# Design review of a minibinder against NEURL4

The starting design was an 80-residue minibinder that laid two helices across strands and neighbouring loops of its target, human Neuralized-like protein 4 (NEURL4). All structures and binding outcomes described here were computed, not measured in a laboratory.

Target sequence: TLEFLENHGKNILLSNGNRTATRVASYNQGIVVINQPLVPQLLVQVRIDFLNRQWTSSLVLGVITCAPERLNFPASACALKRAAWLLRGRGVFHNGLKICEKFGPNLDTCPEGTILGLRLDSSGGLHLHVNGVDQGVAVPDVPQPCHALVDLYGQCEQVTIVNP

Starting design: SKYRVTIEVEGDPEALKRVALMLRWIAEKLGLKVEIEVKDGKLRITIEGLSEELAKELAEYLKLLAEDWGLKVEVKIEES

Predicted structure:
């Protein structure tokens, strides 16, 4: 069963059998990681439950390729300079460098109820799904093993893991 | 003014191929002019037309990436 790991950002409260993550303070310290590594045929999906439009930026979605159980998370995912492939706004980032200016929809404008998914294809390509629709390959060759990561940043205050 | 980053990387041939493919992909997505040469087991990559800020970021990124894959790397930034 997919769950968020107990090792997470300081402002996160896990609930619903560790399938729901809520950021309960501030705008950051909201990184959560899915407990199982991505493998081909595994689609990890989260639903945006709560947004606070007071902030201009929203959640970051992506993968980390280092072991997550004892990792010290920074205040935000975009501060990860190693082992991280991230989708933020319309951009794709690897280890802090924006490597693609526009991919898929703008995550900063996704409304509550949006279901965002990640999966690897057979070539190691990372795909984004939005409300069940494959947006294509965001990153062509992600090292395995890797784990899906969500940073409940800014606007995003709650997400829930949902089944495909 | 514009800047140029030159990187020389050497090591395992398969790792060099992956670095080259990744850099071509990045260059295409960012609209950057990149030249890649393979000679005597070394990969030389030259990226042109960079702002100073992007040149510094790209140089740091490439250095760390090469080191993570066990490759020897030398990086140079020049105003061009």
């Amino acid at each position: 069963t997919l769950e968020f790991l107990e090792n997470h950002g300081k402002n996160i409260l896990l609930s619903n059998g560790n399938r729901t993550a809520t950021r309960v303070a501030s705008y950051n310290q909201g990184i959560v990681v899915i407990n199982q590594p991505l493998v081909p045929q595994l689609l990890v999906q989260v639903r945006i439950d709560f947004l606070n439009r007071q902030w201009t930026s929203s959640l970051v979605l992506g993968v980390i390729t280092c072991a997550p159980e004892r990792l010290n998370f920074p205040a935000s995912a975009c501060a990860l300079k190693r082992a991280a492939w991230l989708l933020r706004g319309r951009g794709v980032f690897h280890n802090g460098l924006k490597i693609c200016e526009k991919f898929g929809p703008n995550l900063d404008t996704c409304p509550e109820g949006t279901i965002l998914g990640l999966r690897l294809d057979s070539s190691g390509g990372l795909h984004l799904h939005v409300n069940g629709v494959d947006q294509g390959v965001a990153v062509p060759d992600v090292p395995q093993p890797c784990h899906a990561l969500v940073d409940l940043y800014g606007q995003c205050e709650q997400v829930t893991i949902v089944n495909p | 003014s514009k800047y140029r980053v030159t990187i020389e990387v050497e090591g395992d041939p398969e790792a060099l191929k992956r670095v080259a493919l990744m850099l071509r992909w990045i260059a295409e997505k960012l609209g950057l002019k990149v030249e890649i040469e393979v000679k005597d087991g070394k990969l030389r990559i030259t990226i042109e037309g960079l702002s100073e800020e992007l040149a510094k970021e790209l140089a740091e990124y490439l250095k760390l990436l090469a080191e993570d894959w066990g490759l020897k790397v030398e990086v140079k930034i020049e105003e061009s």

The binder's first helix made mostly nonpolar contacts. Its M22 lay against target W85, W25 against target I99 and P140, I26 and L30 against target I99, and K29 against target C100. On the second helix, Y61 hydrogen-bonded to target H94 and rested on H94, N95 and L97. Salt bridges joined binder R18 to target D141 and binder D68 to target R82. Every mutation below was made in the binder, on the running best at the time.

## L23I+I26F

Given L23I+I26F, the binder was predicted to bind worse than the starting design, which remained the running best. Both positions lay in the first helix, where L23 had made no lasting target contact and I26 had rested on target I99. The mutant could not be placed reliably on the target. A phenyl ring may have been too bulky at position 26, but this comparison did not separate the mutations.

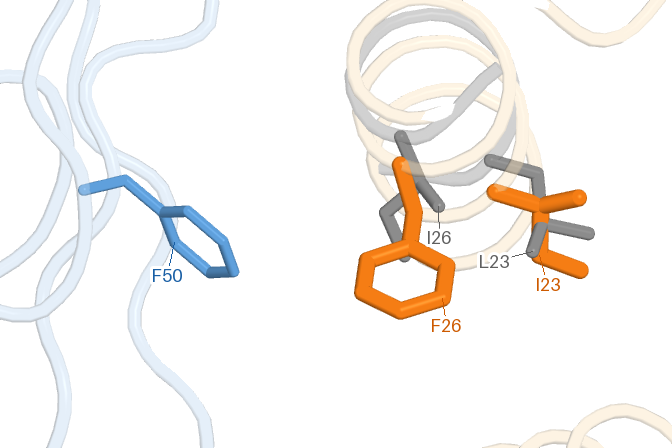
Binder mutations I26F and L23I with target F50, the old binder laid onto the new pose, with old side chains gray, new ones orange and target residues blue. The close-ups each come from a single predicted structure, whose polar contacts are dashed; only those that persist from model to model count as bonds in the text.

## K2R+L23I

Against the target, K2R+L23I performed slightly better in the predictions and became the running best. Neither position 2, in a loop, nor position 23 touched the target consistently before or after. Elsewhere, binder M22 gained contact with target D141 and binder E57 with target L97, while binder K29 left target C100. Any benefit was probably indirect. Because L23I was tolerated here, I26F became the likelier cause of the previous loss.

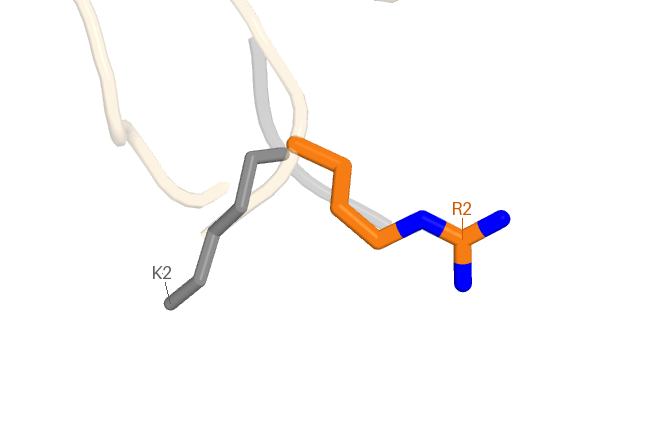
Binder mutation K2R, the old binder laid onto the new pose, with no target residue near enough to draw.

## R2K+D68M

The verdict on R2K+D68M was far worse predicted binding, and the pair was dropped. R2K restored the original lysine at a position with no stable target contact. D68M replaced the second-helix carboxylate that had paired with target R82, and no dependable pose emerged. Uncharged methionine cannot form a salt bridge, which made the loss of that pairing the more plausible cause.

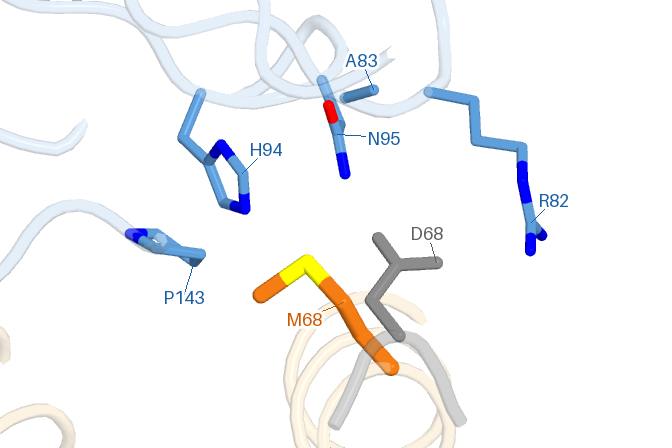
Binder mutation D68M with target R82, A83, H94, N95 and P143.

## R2K+W25F

The computed outcome for R2K+W25F, compared with the running best, was a loss, so neither mutation was kept. In the first helix, W25 had covered target I99 and P140. The mutant's placement was too uncertain to assign new contacts. Phenylalanine is also aromatic, but its smaller ring may have covered this nonpolar patch less fully, although W25F was not tested alone.

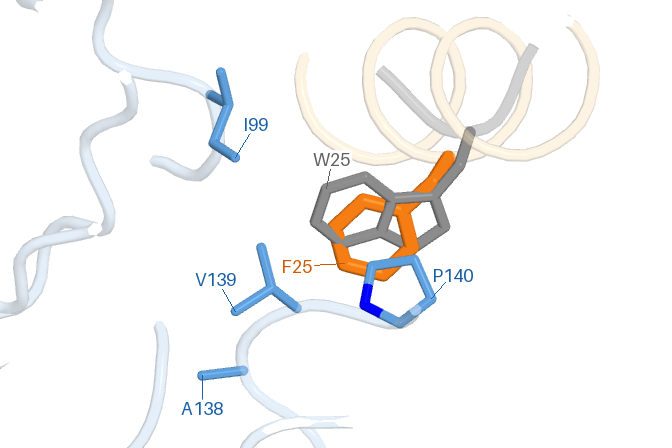
Binder mutation W25F with target I99, A138, V139 and P140.

## R2K+M22W

Predicted binding improved after R2K+M22W, and this mutant became the running best. Binder M22 had been lying against target P140 and D141, whereas W22 reached target H94, I99, V139 and P140. Binder W69 lost its contact with target P143, and position 2 still played no direct part.

The broad indole ring probably supplied the gain by spanning side chains from separate target strands. The result also made R2K an unlikely explanation for the preceding losses. The design now differed from the start by M22W+L23I.

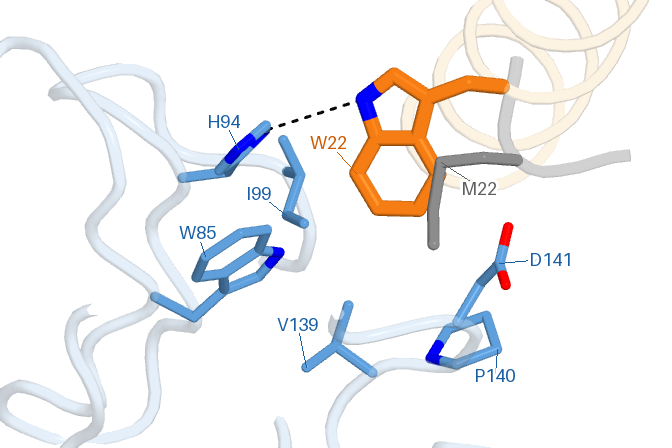
Binder mutation M22W with target W85, H94, I99, V139, P140 and D141.

## I47L

With I47L, the binder was expected to bind about as well as before, and the mutation was not adopted. Position 47, in the third strand, held no regular target contact as either isomer. Binder E67 gained a salt bridge to target R82 and binder D68 packed against that arginine, while binder L30 lost target I99. These shifts either offset one another or mattered little.

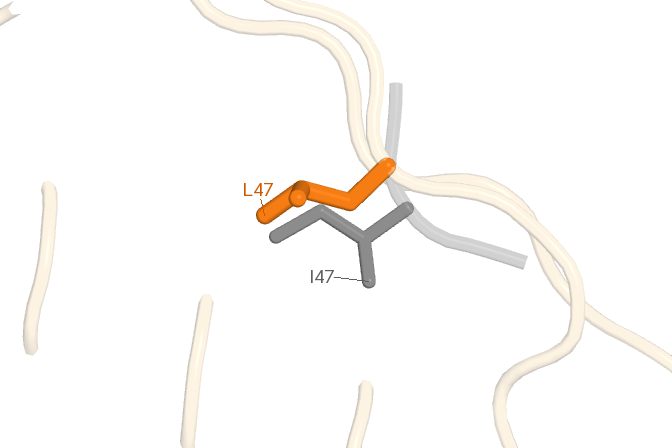
Binder mutation I47L, with no target residue close enough to show.

## W22M+L58M

In the predictions, W22M+L58M performed on par with the running best, which stayed in place. Methionine at binder position 22 gave up target H94, I99 and V139, kept P140, and added W85 and D141. In the second helix, M58 only grazed target L97, as L58 had, and binder W69 regained target P143. Given tryptophan's earlier showing, L58M may have compensated for its removal, though the contacts did not show how.

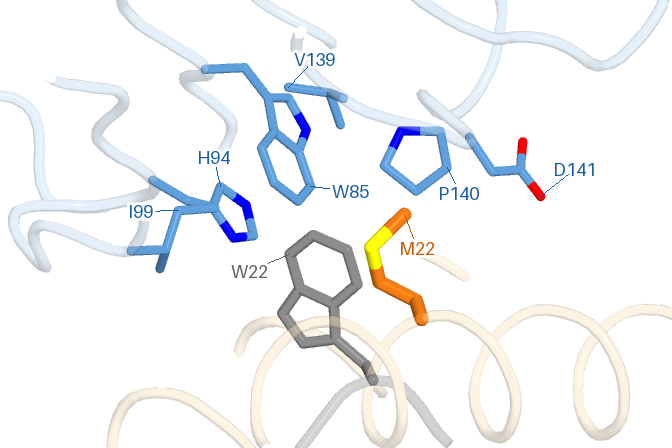
Binder mutation W22M with target W85, H94, I99, V139, P140 and D141.

## W22M+D68E

For W22M+D68E, the prediction came down to worse binding, and the running best was unchanged. Binder M22 again settled on target W85, P140 and D141, and binder W69 on target P143. E68 kept the negative charge but lost the salt bridge to target R82, hydrogen-bonding instead to target H94, N95 and the backbone of A83. Glutamate's extra methylene may have carried the carboxylate out of register with the arginine, but losing W22 could also have accounted for the decline.

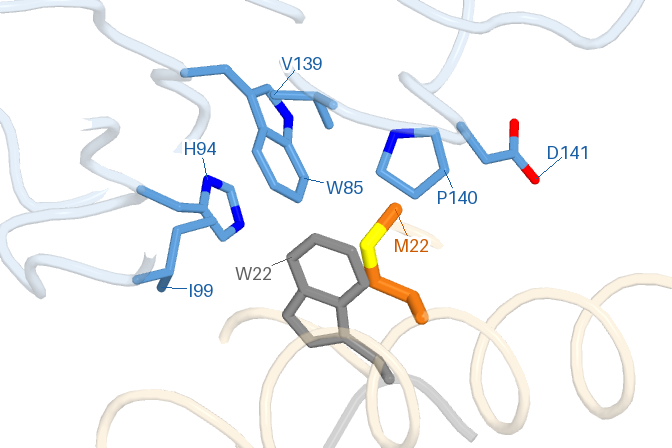
Binder mutation W22M beside target W85, H94, I99 and V139 through D141.

## R18Y+W22L

Relative to the running best, the modelled outcome for R18Y+W22L was a slight loss, and the pair was set aside. In the first helix, R18 had been hydrogen-bonding to the backbone of target D141. Y18 preserved that bond and also leaned on target D141 and P143. Binder L22 reached only target W85, and binder W25 lost target I99. Leucine appeared too small to cover the tryptophan's patch, and the tyrosine's added packing may have softened the cost.

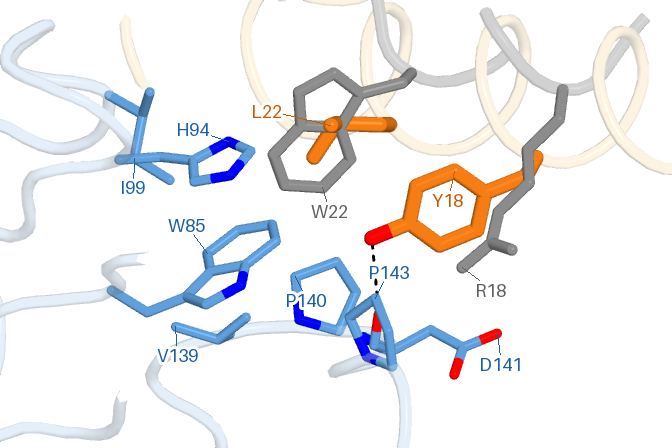
Binder mutations W22L and R18Y with target W85, H94, I99, V139, P140, D141 and P143.

## D68Q

Predicted binding deteriorated sharply after D68Q, which was rejected. D68 had formed the salt bridge with target R82, and the glutamine mutant yielded no trustworthy pose. Here the loss could be assigned to position 68 alone. Glutamine can hydrogen-bond, but it is neutral and longer than aspartate. Together with the methionine and glutamate mutants, this suggested that the site favored a negative charge on a short side chain.

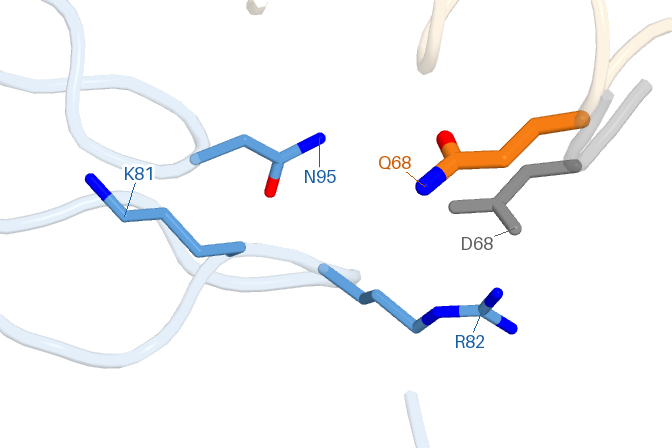
Binder mutation D68Q with target K81, R82 and N95.

## L58M

Given L58M alone, the binder was predicted to bind better, and the mutation was carried into the running best. L58 had only brushed target L97, whereas M58 packed against it. Methionine's longer, unbranched side chain plausibly closed a small gap between nonpolar surfaces. The gain also supported the idea that L58M had offset the removal of W22 in the earlier pair.

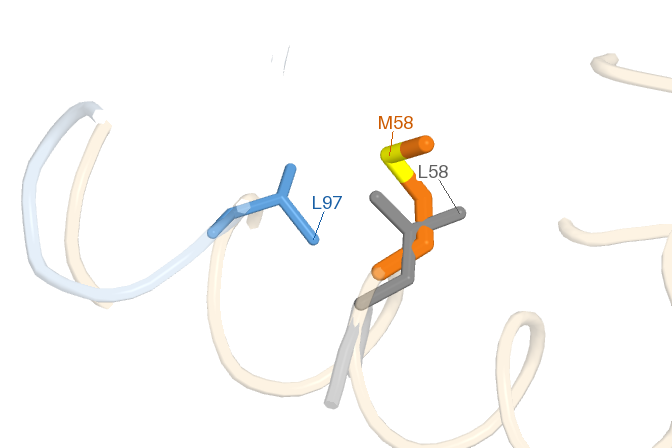
Binder mutation L58M with target L97.

## W22M+I26V+M58L

Against the target, W22M+I26V+M58L was computed to perform worse than the running best and was not retained. Binder M22 touched only target P140 and D141, and binder L58 fell back to a glancing contact with target L97. The smaller V26 still met target I99. New contacts from binder E57, L64 and W69 to target L97, R82 and P143, respectively, did not make up the difference. Undoing the earlier gains could explain the loss, leaving the effect of I26V unresolved.

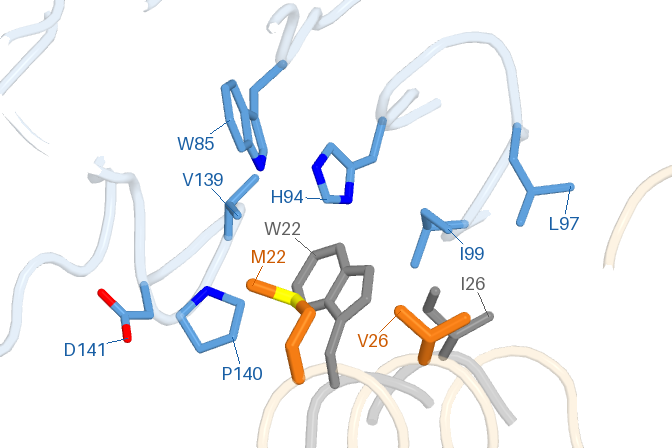
Binder mutations W22M and I26V with target W85, H94, L97, I99, V139, P140 and D141.

## W22M+I47F+M58L

The finding for W22M+I47F+M58L was weaker predicted binding, so the running best stood. Binder M22 shifted to target W85, P140 and D141, binder L58 lost target L97, and F47 stayed off the interface, as I47 had. Binder L64 and L65 gained packing on target R82 and H94, respectively, and binder E67 formed a salt bridge with that arginine, while binder W25 lost target V139. The reversions again offered the simplest explanation, and I47F could not be judged separately.

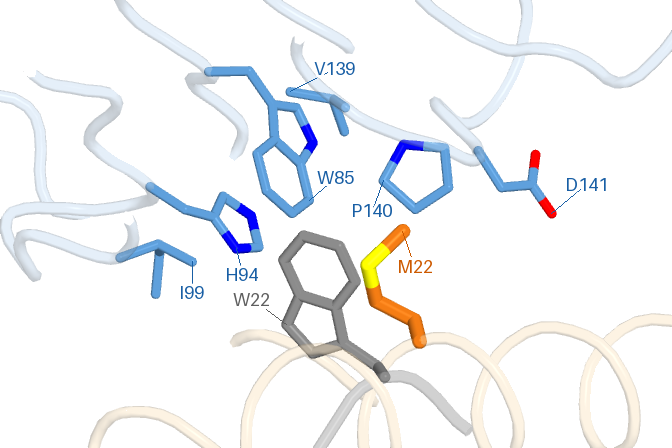
Binder mutation W22M among target W85, H94, I99, V139, P140 and D141.

## W22M+M58L+L65F

The predicted outcome for W22M+M58L+L65F, set against the running best, was a wash, and the mutant was not taken forward. Binder M22 again lay on target W85, P140 and D141, and binder L58 lost target L97. In the second helix, however, F65 packed against target H94, which L65 had only skimmed. Binder W25 traded target V139 for W85, and binder K29 and W69 picked up target I99 and P143, respectively.

Since the same reversions had accompanied losses in the preceding mutants, L65F probably compensated, perhaps by supplying the aromatic contact with target H94 that W22 had provided. It was not tested alone or alongside W22.

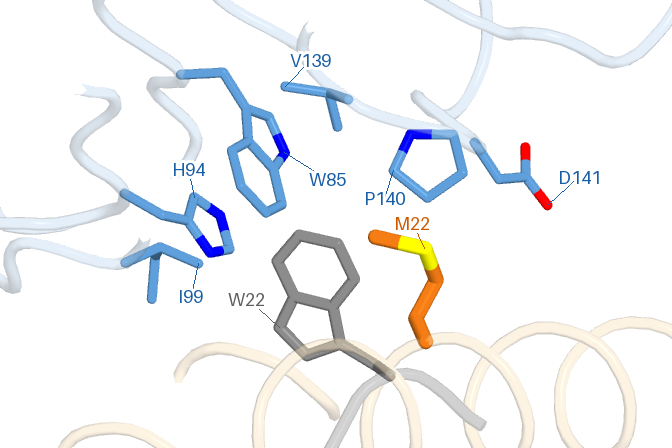
Binder mutation W22M shown with target W85, H94, I99 and V139 through D141.

## Final design: M22W+L23I+L58M

The best design overall carried M22W+L23I+L58M, with position 2 back at its original lysine. It was predicted to bind far better than the start, although confidence in its modelled interface was only moderate.

Final sequence: SKYRVTIEVEGDPEALKRVALWIRWIAEKLGLKVEIEVKDGKLRITIEGLSEELAKEMAEYLKLLAEDWGLKVEVKIEES

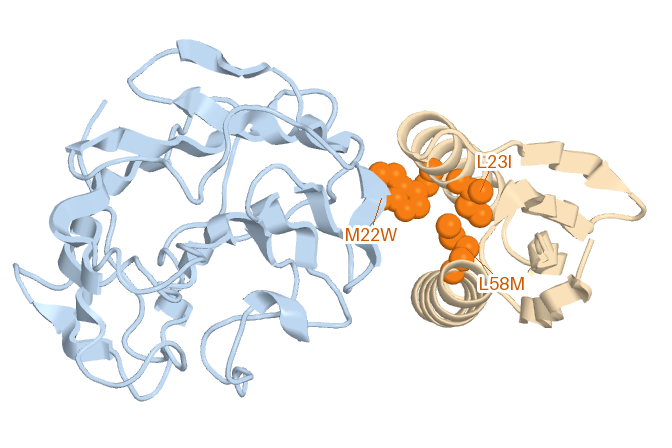
The whole final complex, with the target pale blue, the binder pale orange and side chains that differ from the start as orange spheres.

## What the target favored in a binder

The predictions favored broad nonpolar coverage of target I99, V139 and P140. Tryptophans at binder positions 22 and 25 provided it, with W22 also reaching target H94 and the aliphatic I26 and L30 resting on target I99. On the second helix, the preferred arrangement had a flexible methionine at 58 against target L97, beside a Y61 that both packed on and hydrogen-bonded to target H94. An aromatic residue at binder position 65 remained a promising but unconfirmed option.

At the target's loops, the predictions favored complementary charge, above all a short acidic side chain at binder position 68 facing target R82. Binder R18 paired with target D141 in the final model, though that position appeared more tolerant. The clearest thing to avoid was a neutral replacement for D68. Smaller side chains at binder positions 22 and 25, a bulky ring at 26 and a longer acid at 68 also looked unfavorable, on the weaker evidence of combined mutations.